# Substitutions in a minibinder directed at cerato-platanin

The binder covers a surface of cerato-platanin, a protein from fungi of the Marasmiaceae, that is built mostly of loops. Glycines and threonines are common there, interspersed with valines, a phenylalanine and an adjacent aspartate. The 63-residue minibinder meets this surface with two helices and the loops beside them. All structures and outcomes described here are predicted by a model, and none comes from experiment.

Target sequence: MKFISLLNSLALATATLAVDVAWDSAYDNPNGALTTVACSTGANGLITRFNFQKFSDIPSFPFIGGAPNILGFDSPACGACWEISYTNETGITKTVHFTGIDVGGTNFVTGQGALNQLTNGRAVELGIAPVTATAVGASACGLPA

Starting binder sequence: QPPRSPEEEDAELRFLERFIRAYENGDGSPNAQRAASEIYERLYREFKARYAELRARKARREQ

In silico complex, binder last:
Amino acid sequence: MKFISLLNSLALATATLAVDVAWDSAYDNPNGALTTVACSTGANGLITRFNFQKFSDIPSFPFIGGAPNILGFDSPACGACWEISYTNETGITKTVHFTGIDVGGTNFVTGQGALNQLTNGRAVELGIAPVTATAVGASACGLPA
Amino acid sequence: QPPRSPEEEDAELRFLERFIRAYENGDGSPNAQRAASEIYERLYREFKARYAELRARKARREQ
């Protein structure tokens, strides 16, 4: 009898965060250069790992930007995929898959257009949006595992 | 940490310059992302020191 699968299942617990998403219009630009963000080169950078050059090369674009666990250049957290959900005042929830590529400080940070998609046009009104964020497998963002 | 190539150090310099410039210019963050910024102030101090280190290394490489 093989019992290994039960122990491996315990290692797959996901963490869900109550966190904010802010916007920065630099991430709206499909031609934005990866050479300027924390996750450019180095062992963990997206240029190195995938030969991406610009923001629109990332499969989850426009849902890209700063993540709170990316603390500097070539962070081990580069390229992590997050399932981010926004629930409005009437209880309607929208969910996106977001790739971390840059320093976020205490927040996730994405483009104004991306936050408008998540919030149904309310990025400027809200300034920052309270969300839940769950780390998920890279394939949810269209990246190889 | 393993040593970085000169090309990776130059990439790190570009990231650091962008971050430092945006922080020092107070780039008018159009929303609250800068307002929650004890961690940004700590990162800024760390990044300034790292920037100075990498600039010195680059100057030595170019002698």
């Amino acid at each position: 009898m093989k019992f290994i699968s039960l122990l491996n299942s315990l290692a797959l617990a996901t963490a869900t965060l109550a966190v904010d998403v802010a916007w920065d219009s630099a991430y709206d630009n499909p031609n934005g250069a990866l050479t300027t963000v924390a996750c450019s080169t180095g062992a963990n950078g997206l240029i190195t790992r995938f030969n991406f050059q610009k923001f629109s090369d990332i499969p989850s674009f426009p849902f890209i930007g700063g993540a709170p666990n990316i603390l500097g250049f070539d962070s081990p957290a580069c390229g992590a995929c997050w399932e981010i959900s926004y629930t409005n005042e009437t209880g309607i929830t929208k969910t996106v898959h977001f790739t971390g590529i840059d320093v976020g400080g205490t927040n996730f940070v994405t483009g104004q257009g991306a936050l408008n998609q998540l919030t149904n046009g309310r990025a400027v009104e809200l300034g920052i949006a309270p969300v839940t964020a769950t780390a998920v497998g890279a394939s949810a963002c269209g990246l190889p595992a | 940490q393993p040593p970085r190539s000169p090309e990776e150090e130059d990439a790190e310099l570009r990231f650091l310059e962008r971050f430092i410039r945006a922080y020092e210019n107070g780039d008018g963050s159009p929303n609250a992302q800068r307002a929650a910024s004890e961690i940004y102030e700590r990162l800024y101090r760390e990044f300034k020191a790292r920037y100075a280190e990498l600039r010195a290394r680059k100057a030595r490489r170019e002698q």

In the starting design, binder residues A11, E12 and F15 of helix 1 gather around target F73, while R4, in the preceding loop, forms a salt bridge with target D74. On helix 2, binder I39 and Y40 cover the target loop from G104 to T106. Below, residues belong to the binder unless assigned to the target, and each mutant is made from, and compared with, the best design so far.

(1) With L43->I, the overall complex is predicted to be more loosely bound. From helix 2, leucine grazes target L71 and V103, whereas isoleucine grazes target V103 and G105. Branching near the backbone suits a helix less well, which may matter more than this small shift in contacts. L43 is retained.

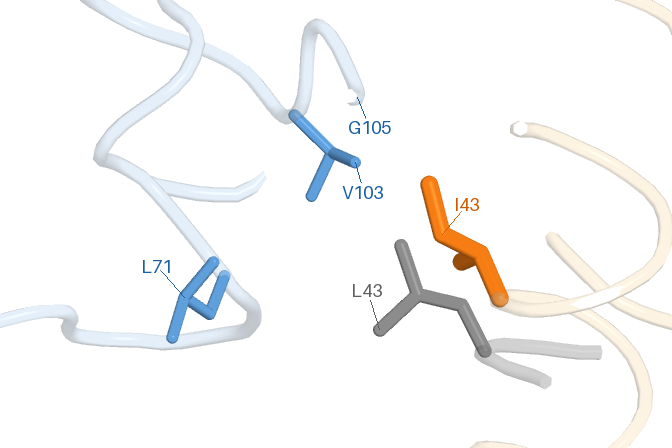
L43->I beside target L71, V103 and G105, with the old side chain in gray, the new one in orange and target residues in blue. The close-ups each come from a single predicted structure, whose polar contacts are dashed; the discussion ignores those that don't recur across predictions.

(2) In comparison to the best design so far, the mutant carrying A11->L, R14->Q and A32->L shows a large loss of predicted affinity. L11 meets target T41 and F73 as alanine does, Q14 gives up a faint contact with target T35, and loop residues L32 and N31 newly reach target V109 and I128, respectively. Leucine may be too bulky at position 11, but no single substitution can be blamed. None is kept.

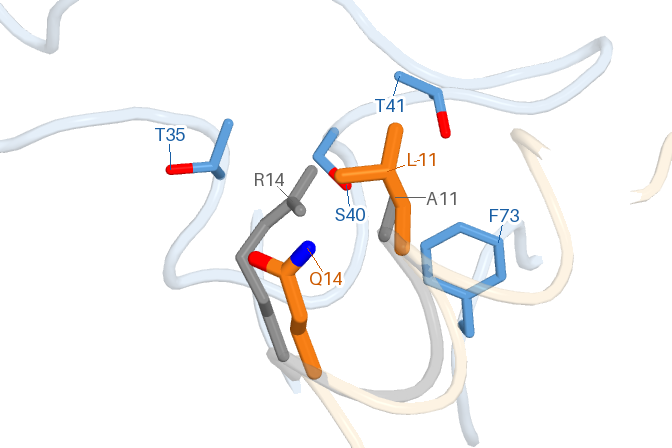
A11->L and R14->Q with target T35, S40, T41 and F73.

(3) The computed outcome of F15->M with Y40->F for engagement of the target is a large loss. M15 still lies against target V37, A38 and F73 but leaves target V103. F40 loses target G104, and I39 loses target G105. Removing an aromatic ring from one helix and a hydroxyl from the other plausibly loosens the fit along this target loop. The starting design stands.

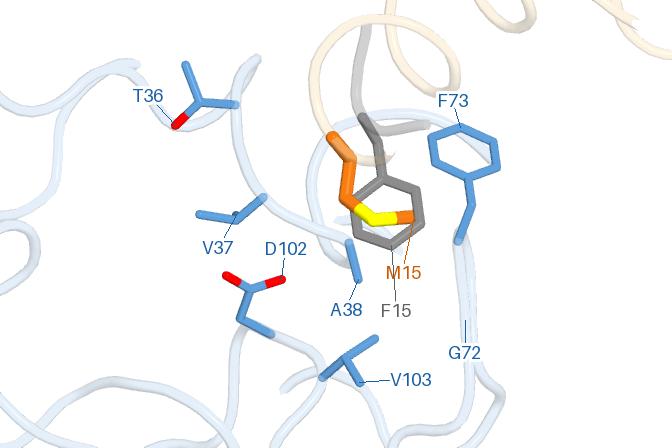
F15->M among target V37, A38, F73 and V103.

(4) After E12->W, F19->L and Y40->H, the binder is expected to hold the target far more loosely than the best design so far does. The original residues contact target F73, V103 and the G104–G105 pair, respectively. The mutant cannot be placed reliably on the target, so its contacts offer no explanation, and it is discarded.

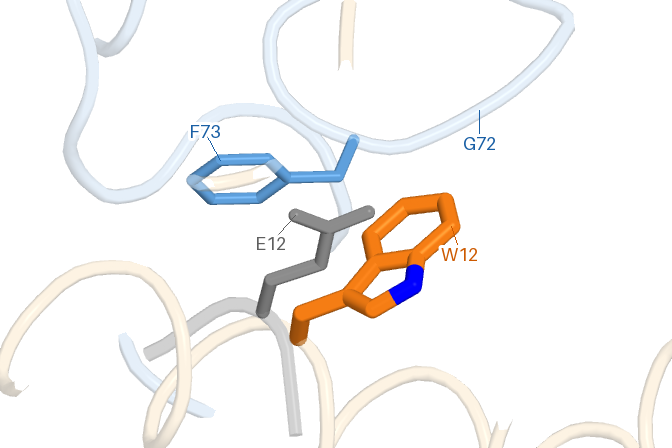
E12->W near target G72 and F73.

(5) The R4->S mutant is predicted to bind the target worse. Arginine rests against target F73 and D74 and pairs with the aspartate's charge. Serine, apparently too short to span the gap, makes no lasting contact, and I39 also loses target G105. R4 stays.

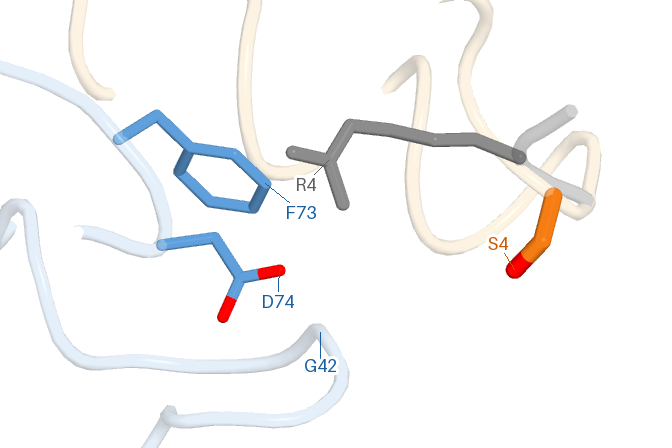
R4->S with target G42, F73 and D74.

(6) With R14->I, the modelled complex seems more tightly bound. Arginine on helix 1 only brushes target T35, whereas isoleucine settles against T35 and T36 in a target helix. A compact nonpolar side chain probably suits the threonine methyl groups. Although P30 loses its contact with target W23, this mutant becomes the best design so far.

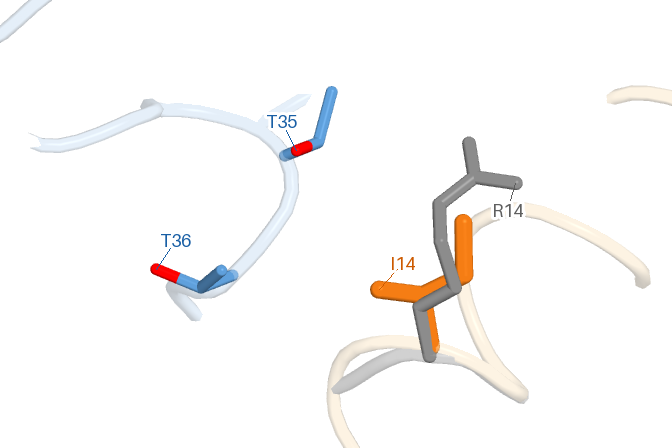
R14->I beside target T35 and T36.

(7) Relative to the best design so far, the binder carrying A11->S and A22->R shows a gain in predicted affinity. Serine keeps alanine's contacts with target T41 and F73 and adds hydrogen bonds to target S40 and T41 with little extra bulk. Farther along helix 1, R22 forms a salt bridge with target D24, where alanine has no stable partner. Either substitution could account for the gain, and both are carried forward.

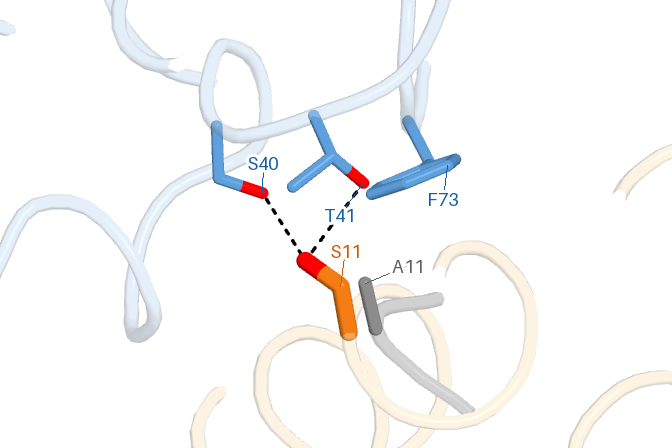
A11->S with target S40, T41 and F73.

(8) The predicted outcome of E8->G for engagement of the target is a loss. Glutamate lies against target G42, while glycine merely skims target T41 and F73, and R4 no longer fits closely against target D74. Glycine may also make the beginning of helix 1 less stable. E8 is retained.

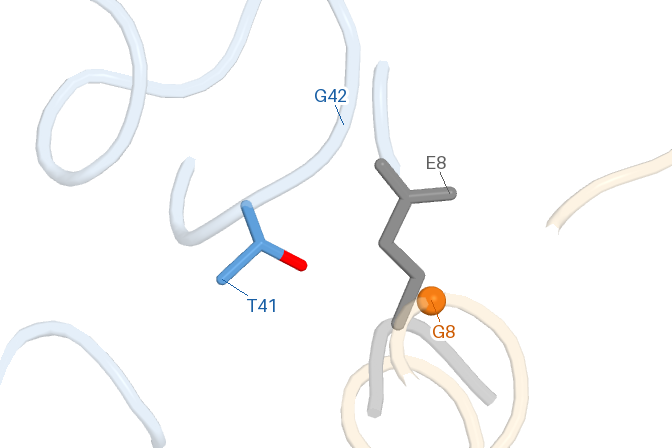
E8->G near target T41 and G42.

(9) After E12->Q, the modelled binder holds the target more loosely. Both side chains contact target F73, but in the mutant R4 loses target F73 and D74, salt bridge included. One possible reading is that the negative charge of E12 helps position the arginine, so even a substitution of similar size can act indirectly. E12 stays.

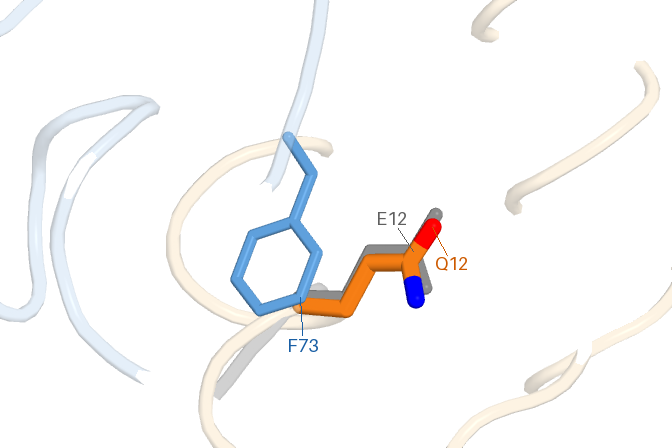
E12->Q beside target F73.

(10) The mutant with E12->F and F15->L is predicted to bind much worse. In the best design so far, both positions touch target F73, and F15 also spans target V37, A38 and V103. No dependable arrangement emerges for the mutant, leaving the cause unresolved, and neither substitution is adopted.

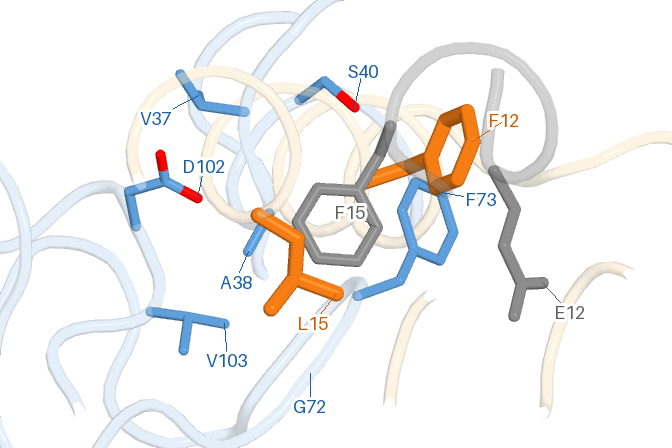
F15->L and E12->F, laid onto the earlier design's pose, with target V37, A38, F73 and V103.

(11) With R4->K, E8->L and F15->I, the computed complex seems far more loosely bound. The original residues supply the salt bridge to target D74, the contact with target G42 and the nonpolar contacts around target F73. The mutant's placement is too uncertain to show which of these suffers, and it is set aside.

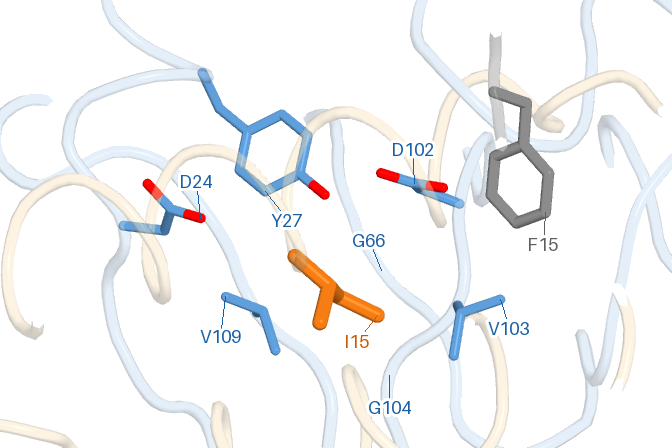
F15->I, superimposed on the earlier design's pose, with target residues including D102, V103 and G104.

(12) Compared with the best design so far, the binder carrying R4->I, F15->Q and G28->N shows a steep fall in expected affinity. Isoleucine cannot reproduce the salt bridge to target D74, glutamine brings a polar amide to a largely nonpolar site, and asparagine replaces a loop glycine that grazes target D24. Without a trustworthy structure for the complex, these remain possible causes only. None of the substitutions is kept.

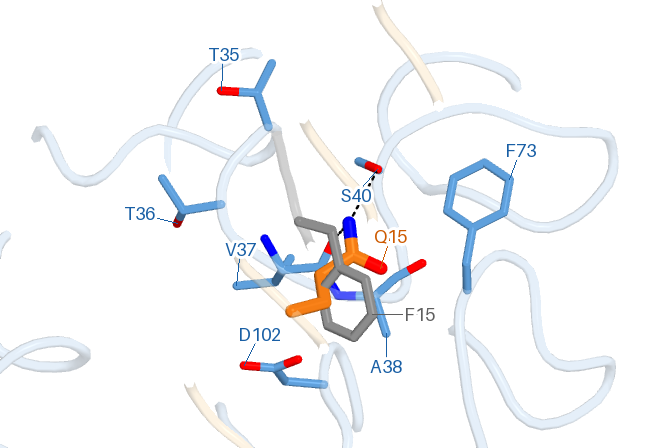
F15->Q with target T36, V37, A38 and F73.

(13) The modelled outcome of R4->K, F19->Y and Y40->F is weaker engagement of the target. Lysine preserves the salt bridge to target D74 but lacks arginine's close fit against target F73 and D74. Y19 still meets target V103. F40 covers target G104 and G105 but cannot make the hydrogen bond that Y40 now forms with the backbone of target G104. Either missing interaction may contribute, and the mutant is dropped.

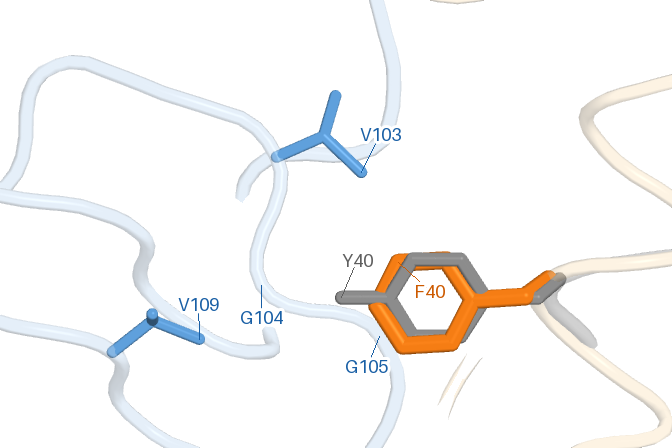
Y40->F near target V103, G104, G105 and V109.

(14) After R4->Y, P30->S and I39->F, the binder is predicted to hold the target more tightly than the best design so far does. Tyrosine lies against target F73 and D74, replacing the salt bridge with a hydrogen bond. Where I39 meets only target G105, phenylalanine also reaches target L71 and T106. Unlike the disengaged proline, S30 touches target D24 and hydrogen-bonds to the backbone of target W23. Its neighbours S29 and N31 gain backbone-to-backbone hydrogen bonds with target S25 and W23, respectively, suggesting that removing proline lets the loop align with the target. F15 loses target V103. The three substitutions, whose effects cannot be separated, are carried forward together.

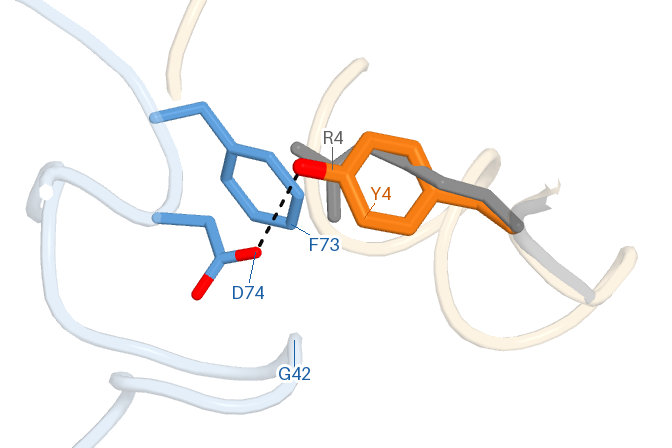
R4->Y with target G42, F73 and D74.

(15) The mutant with G28->P, N31->R and Q33->M is expected to bind worse. N31 rests on target A22 and W23 and hydrogen-bonds to the target backbone at W23 and G127, all of which arginine forfeits. P28 loses a faint contact with target W23, M33 only brushes target N107, and S29 loses its bonds to target S25 while gaining one to target W23. D27 also approaches the like charge of target D24. The loop appears to be displaced, and the mutant is not kept.

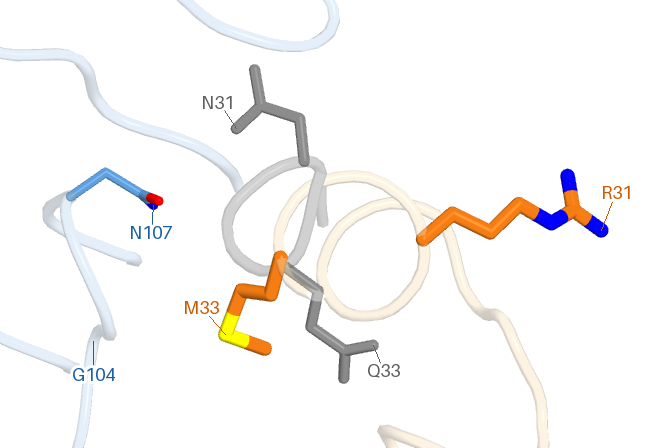
N31->R and Q33->M near target G104 and N107, with the old binder laid onto the new pose.

(16) With D27->S, the predicted complex seems more loosely bound. Neither residue makes a persistent contact with the target, yet S29 loses its hydrogen bonds to target S25, and F15 exchanges target T36 for V103. The aspartate may help shape the binder's loop, and it is retained.

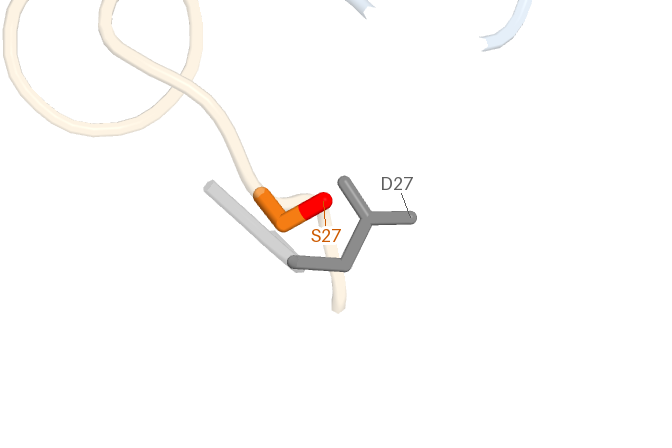
D27->S, with the old binder laid onto the new pose and no target residue near enough to draw.

(17) Against the best design so far, the binder carrying D27->S and R34->L shows a loss of computed affinity. Neither loop position steadily engages the target before or after. The bonds between S29 and target S25 again disappear, and S30 leaves target D24. Since D27->S is unfavorable alone, the effect of R34->L is unclear. Neither is adopted.

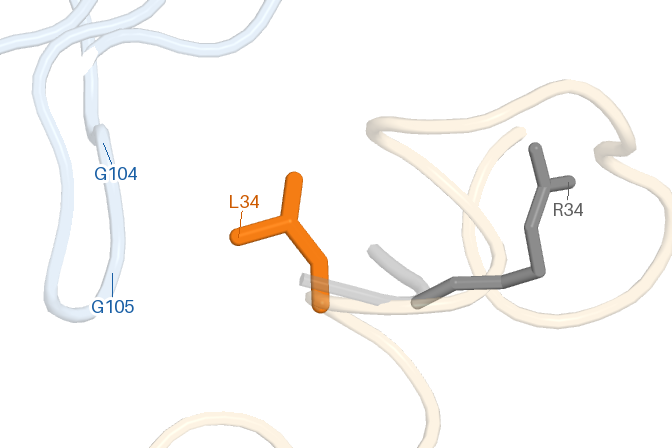
R34->L with target G104 and G105.

(18) The predicted outcome of D27->S with Q33->M for engagement of the target is a loss. Old and new side chains alike lack lasting target contacts, but S29 loses a hydrogen bond to target S25, and S30 loses its hold on target W23 and D24. Y40 regains its bond to the backbone of target G104, apparently without compensating for the disturbed loop. The mutant is discarded.

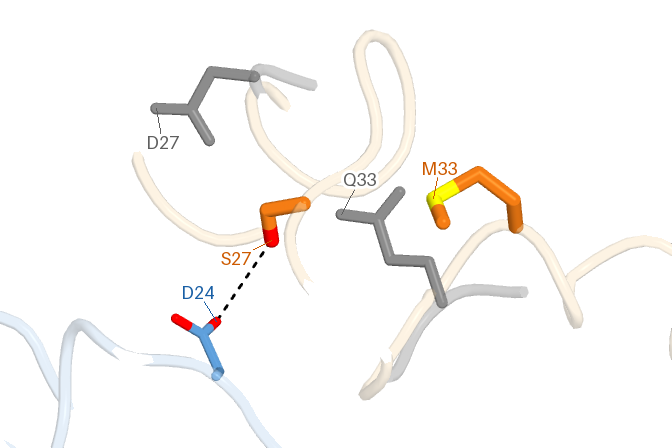
Q33->M and D27->S with target D24.

The best design overall is mutant 14, which carries R4->Y, A11->S, R14->I, A22->R, P30->S and I39->F. Its interface is modelled with confidence, and it is predicted to bind far better than the starting design.

Final binder sequence: QPPYSPEEEDSELIFLERFIRRYENGDGSSNAQRAASEFYERLYREFKARYAELRARKARREQ

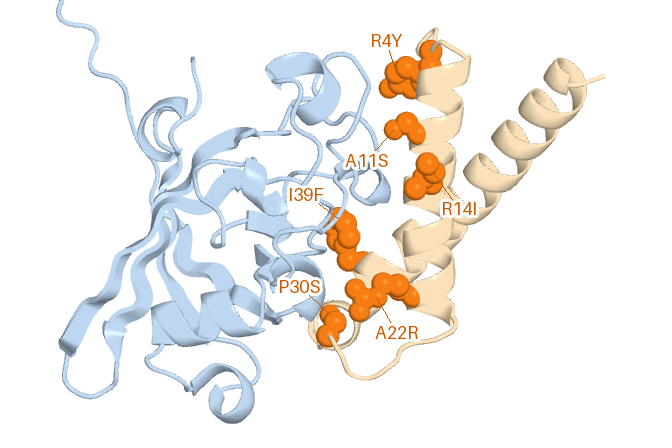
The whole final complex, with the target in pale blue, the binder in pale orange and side chains that differ from the start as orange spheres.

The predictions favor a binder that surrounds target F73 and adds polar contacts nearby. Position 4 is best served by a side chain that both lies against target F73 and bonds to target D74, as tyrosine and arginine do. Along helix 1, the favored arrangement has glutamates at 8 and 12, a small hydrogen-bonding serine at 11, a nonpolar isoleucine at 14, phenylalanines at 15 and 19, and arginine at 22 facing target D24. On helix 2, the aromatic F39 and Y40, together with L43, cover the target loop from V103 to T106. Between the helices, S29, S30 and N31 hydrogen-bond to the target backbone at W23 and S25. Of the adopted substitutions, only R14->I is supported in isolation.

The predictions disfavor trimming position 4 to serine or position 8 to glycine, neutralizing E12, placing isoleucine at 43, and disturbing the connecting loop, even at D27, which has no steady contact of its own. Every mutant that replaces F15 is predicted to bind far worse, although each carries other substitutions too, so keeping that ring is the cautious choice.